# Tuning a nanobody against a B3 domain protein

The target is a TF-B3 domain-containing protein from Saliceae, and the sequence used here may be just one domain of it. B3 domains are best known as DNA-binding modules of plant transcription factors.

Target sequence: MEAVNKVLSNSDTANKRLEFPVRSLQAFPMPDGQNSMEFVAFDRLQKPWKFKVSIRNEGRYPKPWLNGEWDDYVHEKGLKKGDKVIFTMDDQENGDRIYYIRAERKLFGKQKAVSFGAVKKFSQVE

The binder is a 124-residue nanobody (VHH), numbered sequentially along its chain rather than by an antibody scheme.

Starting nanobody: QVKLEESGGGLVQAGGSLRLSCAASERTLVNYNSAWFRQAPGAEREFVAVILAKGDLTYYADSVKGRFTISRDNAKVTVYLQMNNLKREDTAVYFCAVMRIFSLLNVEEKVEYWGQGTQVTVSS

The site consists mostly of strands, with adjoining loops. The target's Val40, Phe42, Pro48, Ile98 and Tyr100 offer nonpolar surface, while its Glu38, Asp90 and Asp96 are acidic, and its Asn94 and Gly95 sit where a loop runs into a strand. The nanobody meets this surface with all three of its binding loops, CDR1, CDR2 and CDR3.

Every structure and binding outcome here comes from prediction, and none has been measured. Each design mutates the parent, meaning the best nanobody so far, and is compared with it.

## p.Arg100Thr

In CDR3, the nanobody's Arg100 lies against the target's Asn94 and hydrogen-bonds to it through the main chain. Shortening it to threonine is predicted to impair binding, so the parent stays.

The design has no reliably placed complex. Threonine has the same main-chain bonding groups, which suggests that arginine's long side chain contributes something of its own.

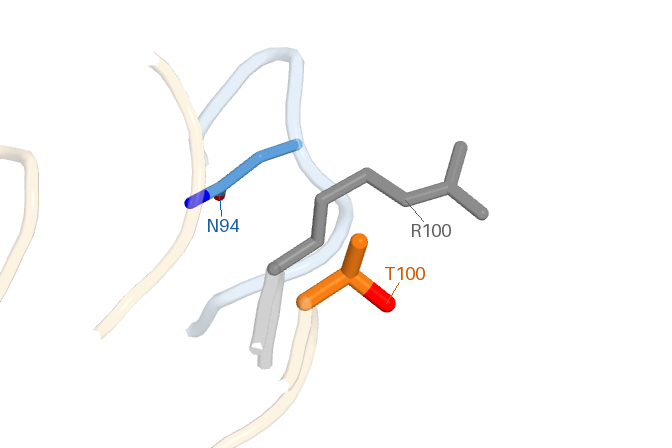
Close-up of p.Arg100Thr near the target's Asn94, with the old side chain in gray, the new one in orange and target residues in blue. Each close-up shows one of several predicted models, with close polar atoms joined by dashes; the discussion ignores those that don't recur across predictions.

## p.Lys54Met

Lys54, in CDR2, forms a salt bridge with the target's Asp90 and rests against its Gln92 and Ile98. A change to methionine is computed to be strongly unfavorable and is dropped.

The prediction no longer settles on a binding mode. Methionine is similarly long and flexible but uncharged, so the likely loss is the positive partner for Asp90.

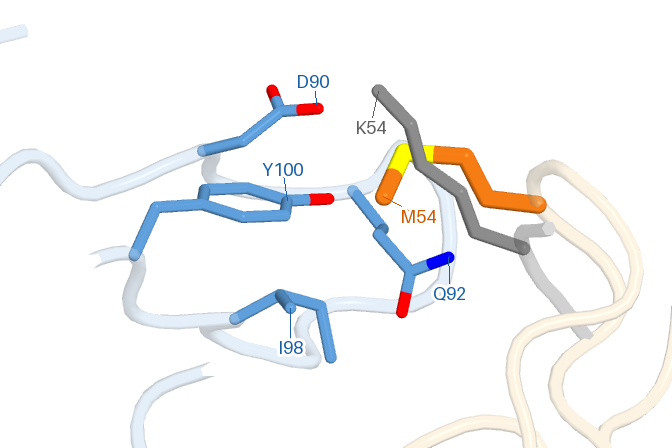
The p.Lys54Met mutation with the target's Asp90, Gln92, Ile98 and Tyr100.

## p.Leu57Val

Leu57 of CDR2 nestles among the target's Phe42, Gln46 and Tyr100. Valine here is predicted to impair binding severely, and leucine is kept.

No dependable pose emerges. Valine is shorter and branches closer to the backbone, so it probably cannot reproduce leucine's fit against the aromatic rings.

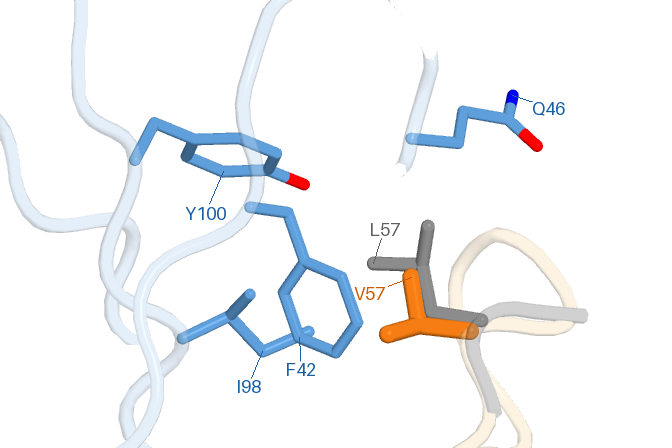
The p.Leu57Val design laid onto the parent's pose, with the target's Phe42, Gln46, Ile98 and Tyr100.

## p.Gly55Lys and p.Thr58Ala

This design changes two CDR2 residues at the fringe of the interface: Gly55 grazes the target's Gln46, and Thr58 its Phe42 and Pro48. Together the mutations are predicted to improve binding, and the design becomes the parent.

Lys55 makes light contact with the target's Asp90 and Tyr100, while Ala58 brushes the same residues as the threonine did. Extra positive charge near Asp90 may help, but these contacts are faint, and neither mutation can be credited alone.

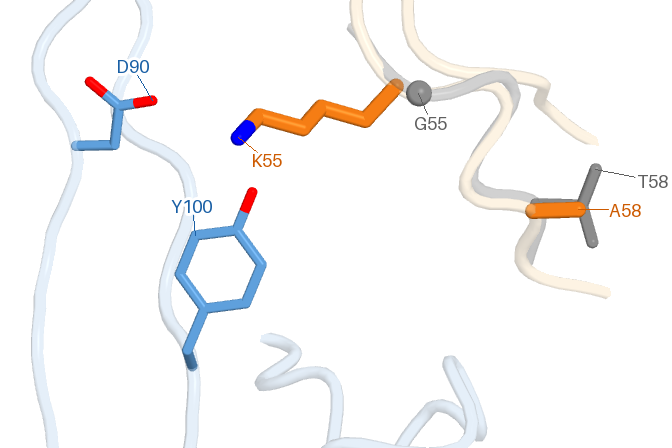
The p.Gly55Lys and p.Thr58Ala mutations, with the target's Asp90 and Tyr100.

## p.Phe102Leu

The main chain of Phe102, in CDR3, hydrogen-bonds to the target's Asp96. Replacing the ring with leucine is computed to be unfavorable, and the parent is unchanged.

That bond survives, but other contacts shift. The nanobody's Lys55 gains a salt bridge to Asp90, and its Leu104 and Leu105 reach the target's Phe42 and Glu38, respectively. Meanwhile its Asn33 loses a hydrogen bond to Asp96, Leu52 leaves Phe42, and Arg100 stops resting on Asn94. The ring may therefore help seat the surrounding loops.

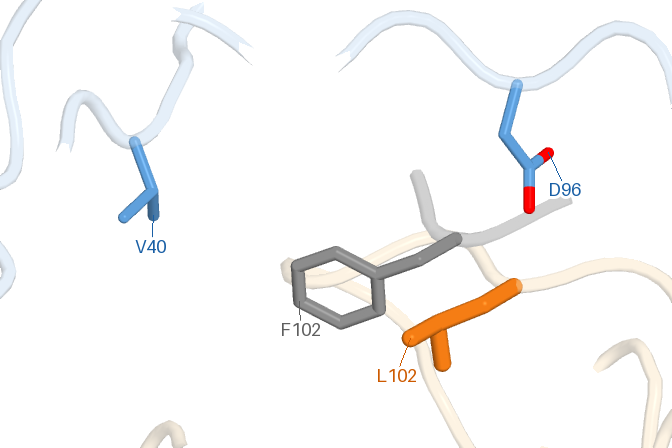
The p.Phe102Leu mutation beside the target's Val40 and Asp96.

## p.Leu57Ile and p.Ala58Leu

Leu57, which contacts the target's Phe42, Gln46 and Tyr100, becomes isoleucine, and Ala58, only just in reach of Phe42 and Pro48, becomes leucine. The pair is predicted to impair binding greatly, and neither is carried forward.

The nanobody's placement becomes uncertain. Isoleucine branches near the backbone as valine does and may fit poorly for that reason, but added bulk at position 58 could also be responsible.

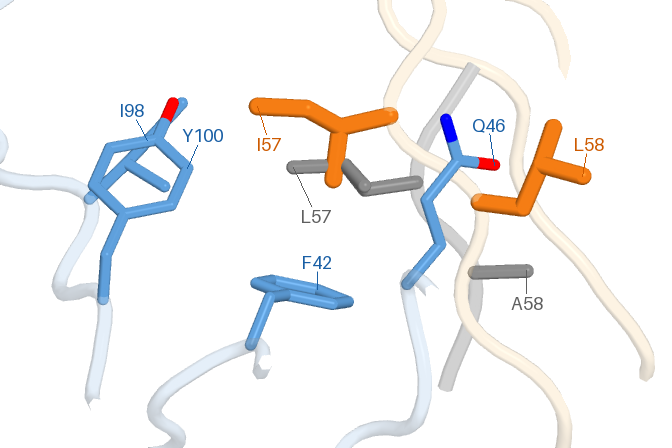
The p.Leu57Ile and p.Ala58Leu mutations, with the target's Phe42, Gln46, Ile98 and Tyr100.

## p.Leu57Phe

Here the nanobody's Leu57 alone is changed, offering an aromatic ring to the target's Phe42, Gln46 and Tyr100. The swap is computed to be highly unfavorable, so the parent stands.

Again there is no trustworthy pose. Smaller, rearranged and larger hydrophobic side chains have all fared badly, although isoleucine came with a second mutation. This spot seems to select for shape as well as hydrophobicity.

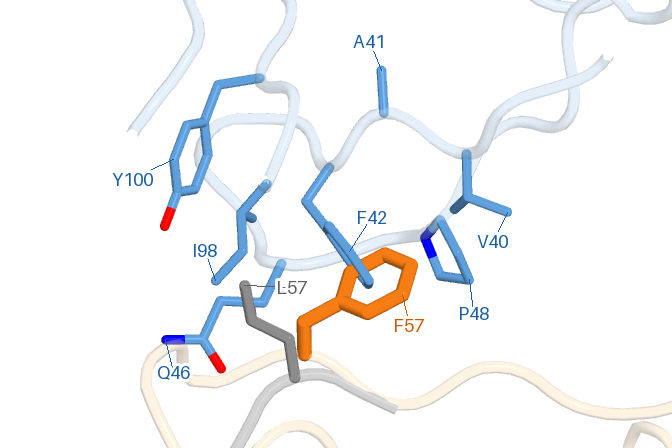
The p.Leu57Phe design laid onto the parent's pose, with the target's Val40, Ala41, Phe42, Gln46, Pro48, Ile98 and Tyr100.

## p.Tyr59Gly

Tyr59 of CDR2 covers the target's Val40 and Pro48. Removing its side chain is predicted to impair binding sharply, and tyrosine is retained.

The design cannot be placed with confidence. Aromatic rings pair well with proline and valine, and glycine probably leaves that nonpolar patch uncovered while also loosening the backbone.

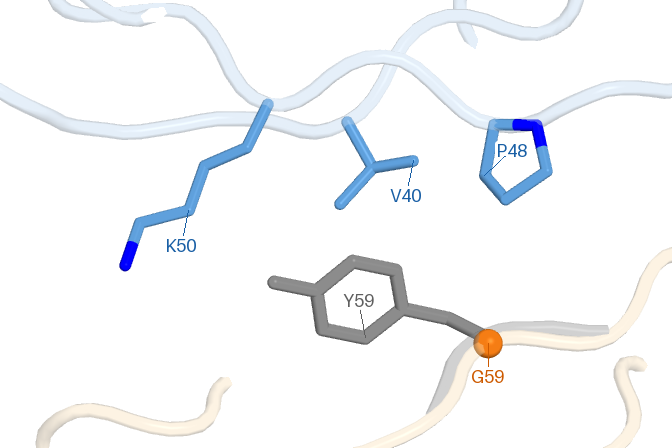
The p.Tyr59Gly design laid onto the parent's pose, with the target's Val40, Pro48 and Lys50.

## p.Lys55Tyr

The parent's Lys55 makes only glancing contact with the target's Asp90 and Tyr100. Tyrosine at this CDR2 position is computed to be very unfavorable and is not adopted.

The new ring skims the target's Gln46 and Tyr100 and no longer reaches Asp90. Lost charge or awkward bulk may matter, but such light contacts do not explain so large an effect.

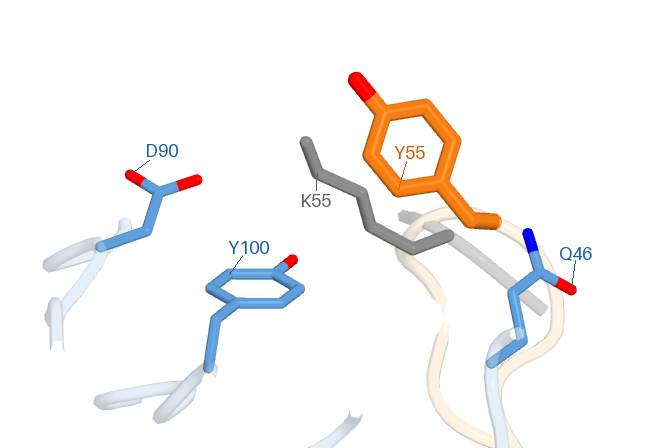
The p.Lys55Tyr mutation with the target's Gln46, Asp90 and Tyr100.

## p.Ile101Tyr

In CDR3, Ile101 sits against the target's Gly95. A large impairment of binding is predicted when it becomes tyrosine, so isoleucine stays.

Tyr101 touches both Gly95 and Asp96, but the neighboring Arg100 of the nanobody loses its packing against Asn94. The larger ring may nudge CDR3 out of its close fit with this part of the target. Touching more of the target need not mean fitting it better.

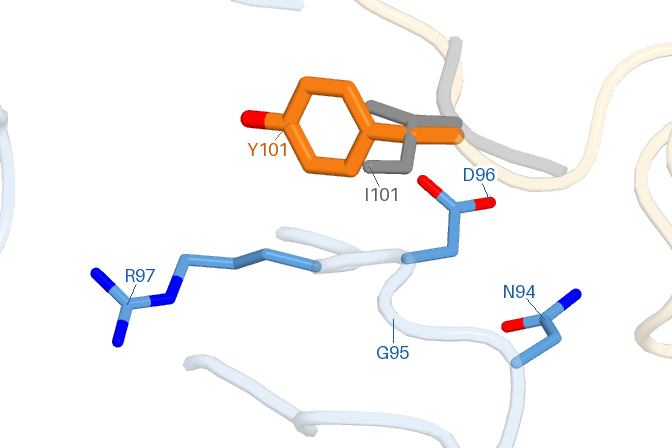
The p.Ile101Tyr mutation with the target's Asn94, Gly95, Asp96 and Arg97.

## p.Tyr59Asp

The nanobody's Tyr59, lying over the target's Val40 and Pro48, is now exchanged for aspartate. This is computed to be strongly unfavorable, and the parent remains.

No clear binding mode is found. Like glycine, aspartate lacks a broad nonpolar face, which is probably the shared problem. Its charge would also be costly to bury there.

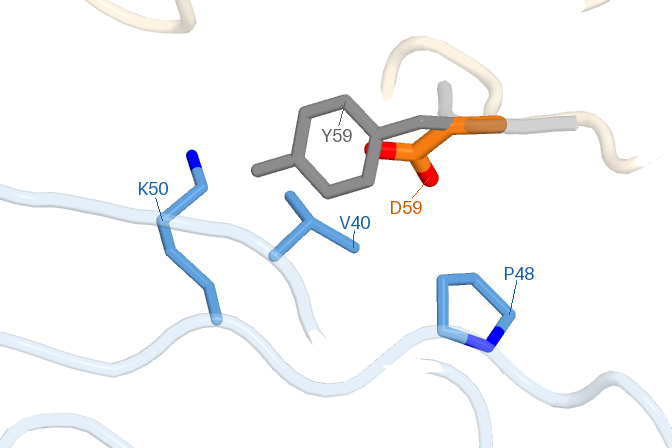
The p.Tyr59Asp mutation with the target's Val40, Pro48 and Lys50.

## p.Leu52Trp

Leu52, in CDR2, leans on the target's Phe42 and Ile98. Enlarging it to tryptophan is predicted to improve binding, making this design the new parent.

Trp52 keeps both contacts and adds a hydrogen bond to the target's Asp96. Nearby, the nanobody's Lys55 gains a salt bridge with Asp90, and both Lys55 and Leu57 now meet Ile98. Tryptophan probably suits this boundary between nonpolar and acidic surface because it combines a wide ring with an NH donor.

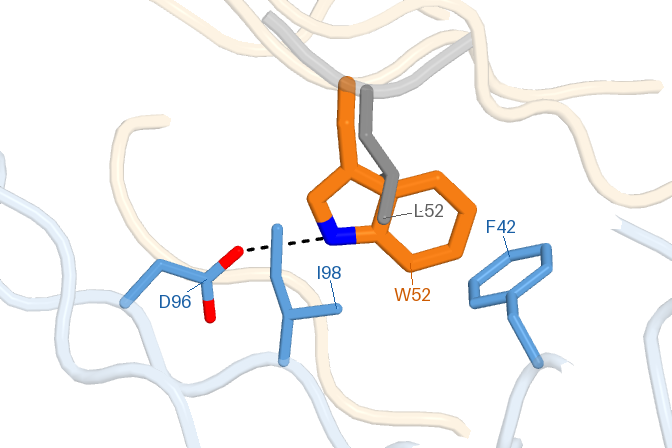
The p.Leu52Trp mutation with the target's Phe42, Asp96 and Ile98.

## p.Leu105Thr

Leu105 of CDR3 rests on Pro31, in a loop of the target. The change to threonine is computed to be favorable and joins the parent.

Thr105 gives up the proline contact and hydrogen-bonds to the backbone of the target's Glu38. A small hydroxyl-bearing side chain can satisfy an exposed backbone group on a strand, which here appears to be worth more than the hydrophobic contact.

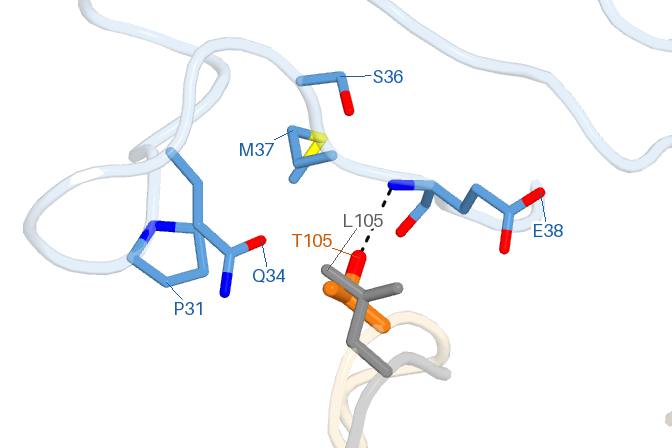
The p.Leu105Thr mutation with the target's Pro31, Gln34, Ser36, Met37 and Glu38.

## p.Arg100Glu

The nanobody's Arg100 still lies along the target's Asn94 and bonds to it through the main chain. Reversing its charge with glutamate is predicted to impair binding, and arginine is kept.

Glu100 preserves the hydrogen bond but loses the packing. Both glutamate and threonine are shorter than arginine and lack its positive charge, so reach, charge or both may matter near this acidic part of the target.

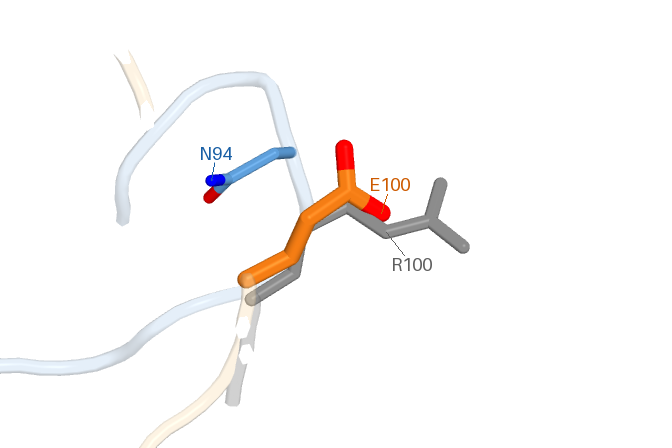
The p.Arg100Glu mutation beside the target's Asn94.

## p.Asn33Lys and p.Tyr59Thr

Asn33, in CDR1, hydrogen-bonds to the target's Asp96, and Tyr59, in CDR2, now spans its Val40, Pro48 and Lys50. Mutating them to lysine and threonine, respectively, is computed to be highly unfavorable, and both changes are discarded.

The complex has no reliable arrangement. Losing the tyrosine ring could be enough, given the other designs at position 59, so the effect of Lys33 itself is unknown.

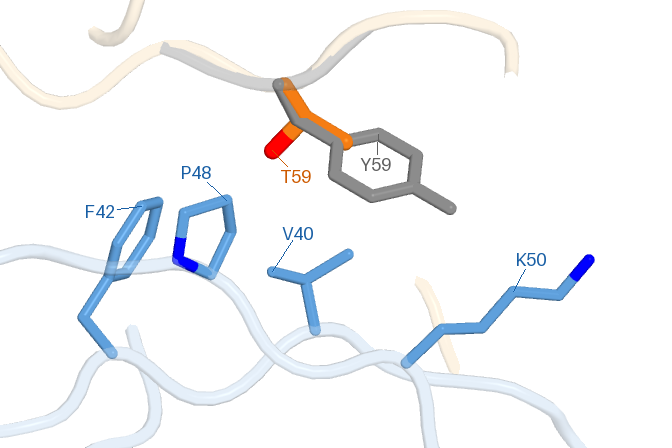
The p.Tyr59Thr mutation laid onto the parent's pose, with the target's Val40, Phe42, Pro48 and Lys50.

## The resulting nanobody

The best design carries p.Leu52Trp, p.Gly55Lys, p.Thr58Ala and p.Leu105Thr. It is predicted to bind far better than the starting nanobody, and its interface is modelled with confidence.

Final nanobody: QVKLEESGGGLVQAGGSLRLSCAASERTLVNYNSAWFRQAPGAEREFVAVIWAKKDLAYYADSVKGRFTISRDNAKVTVYLQMNNLKREDTAVYFCAVMRIFSLTNVEEKVEYWGQGTQVTVSS

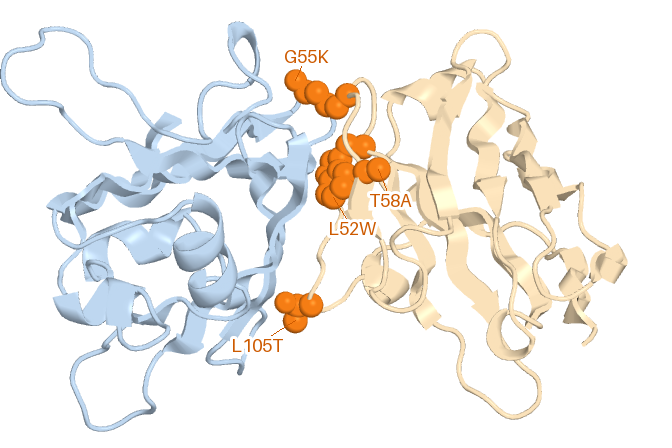
The whole final complex, with the target in pale blue, the nanobody in pale orange and side chains that differ from the start as orange spheres.

## What this target wants

The predictions favor a closely fitted CDR2 over the target's nonpolar strand surface. That means tryptophan at 52 to contact Phe42 and Ile98 while bonding to Asp96, leucine at 57 against Phe42 and Tyr100, and tyrosine at 59 across Val40, Pro48 and Lys50.

They also favor positive charge near the target's Asp90. The nanobody's Lys54 forms the salt bridge at the start and Lys55 does so at the end, and replacing either is computed to be very costly.

In CDR3, the preferred residues are arginine at 100, isoleucine at 101 and phenylalanine at 102, near the target's Asn94 to Asp96, with threonine at 105 bonding to the backbone of Glu38. The nanobody's Asn31 and Asn33 bond to Asn94 and Asp96, respectively, and its Leu104 contacts Glu38, Phe39 and Lys50, though none of these is tested alone.

The predictions argue against reshaping the nanobody's Leu57, removing the ring at 59 or 102, shortening Arg100, or placing tyrosine at 55 or 101. Added bulk is favored at position 52, where the larger side chain keeps the existing packing and also finds a polar partner.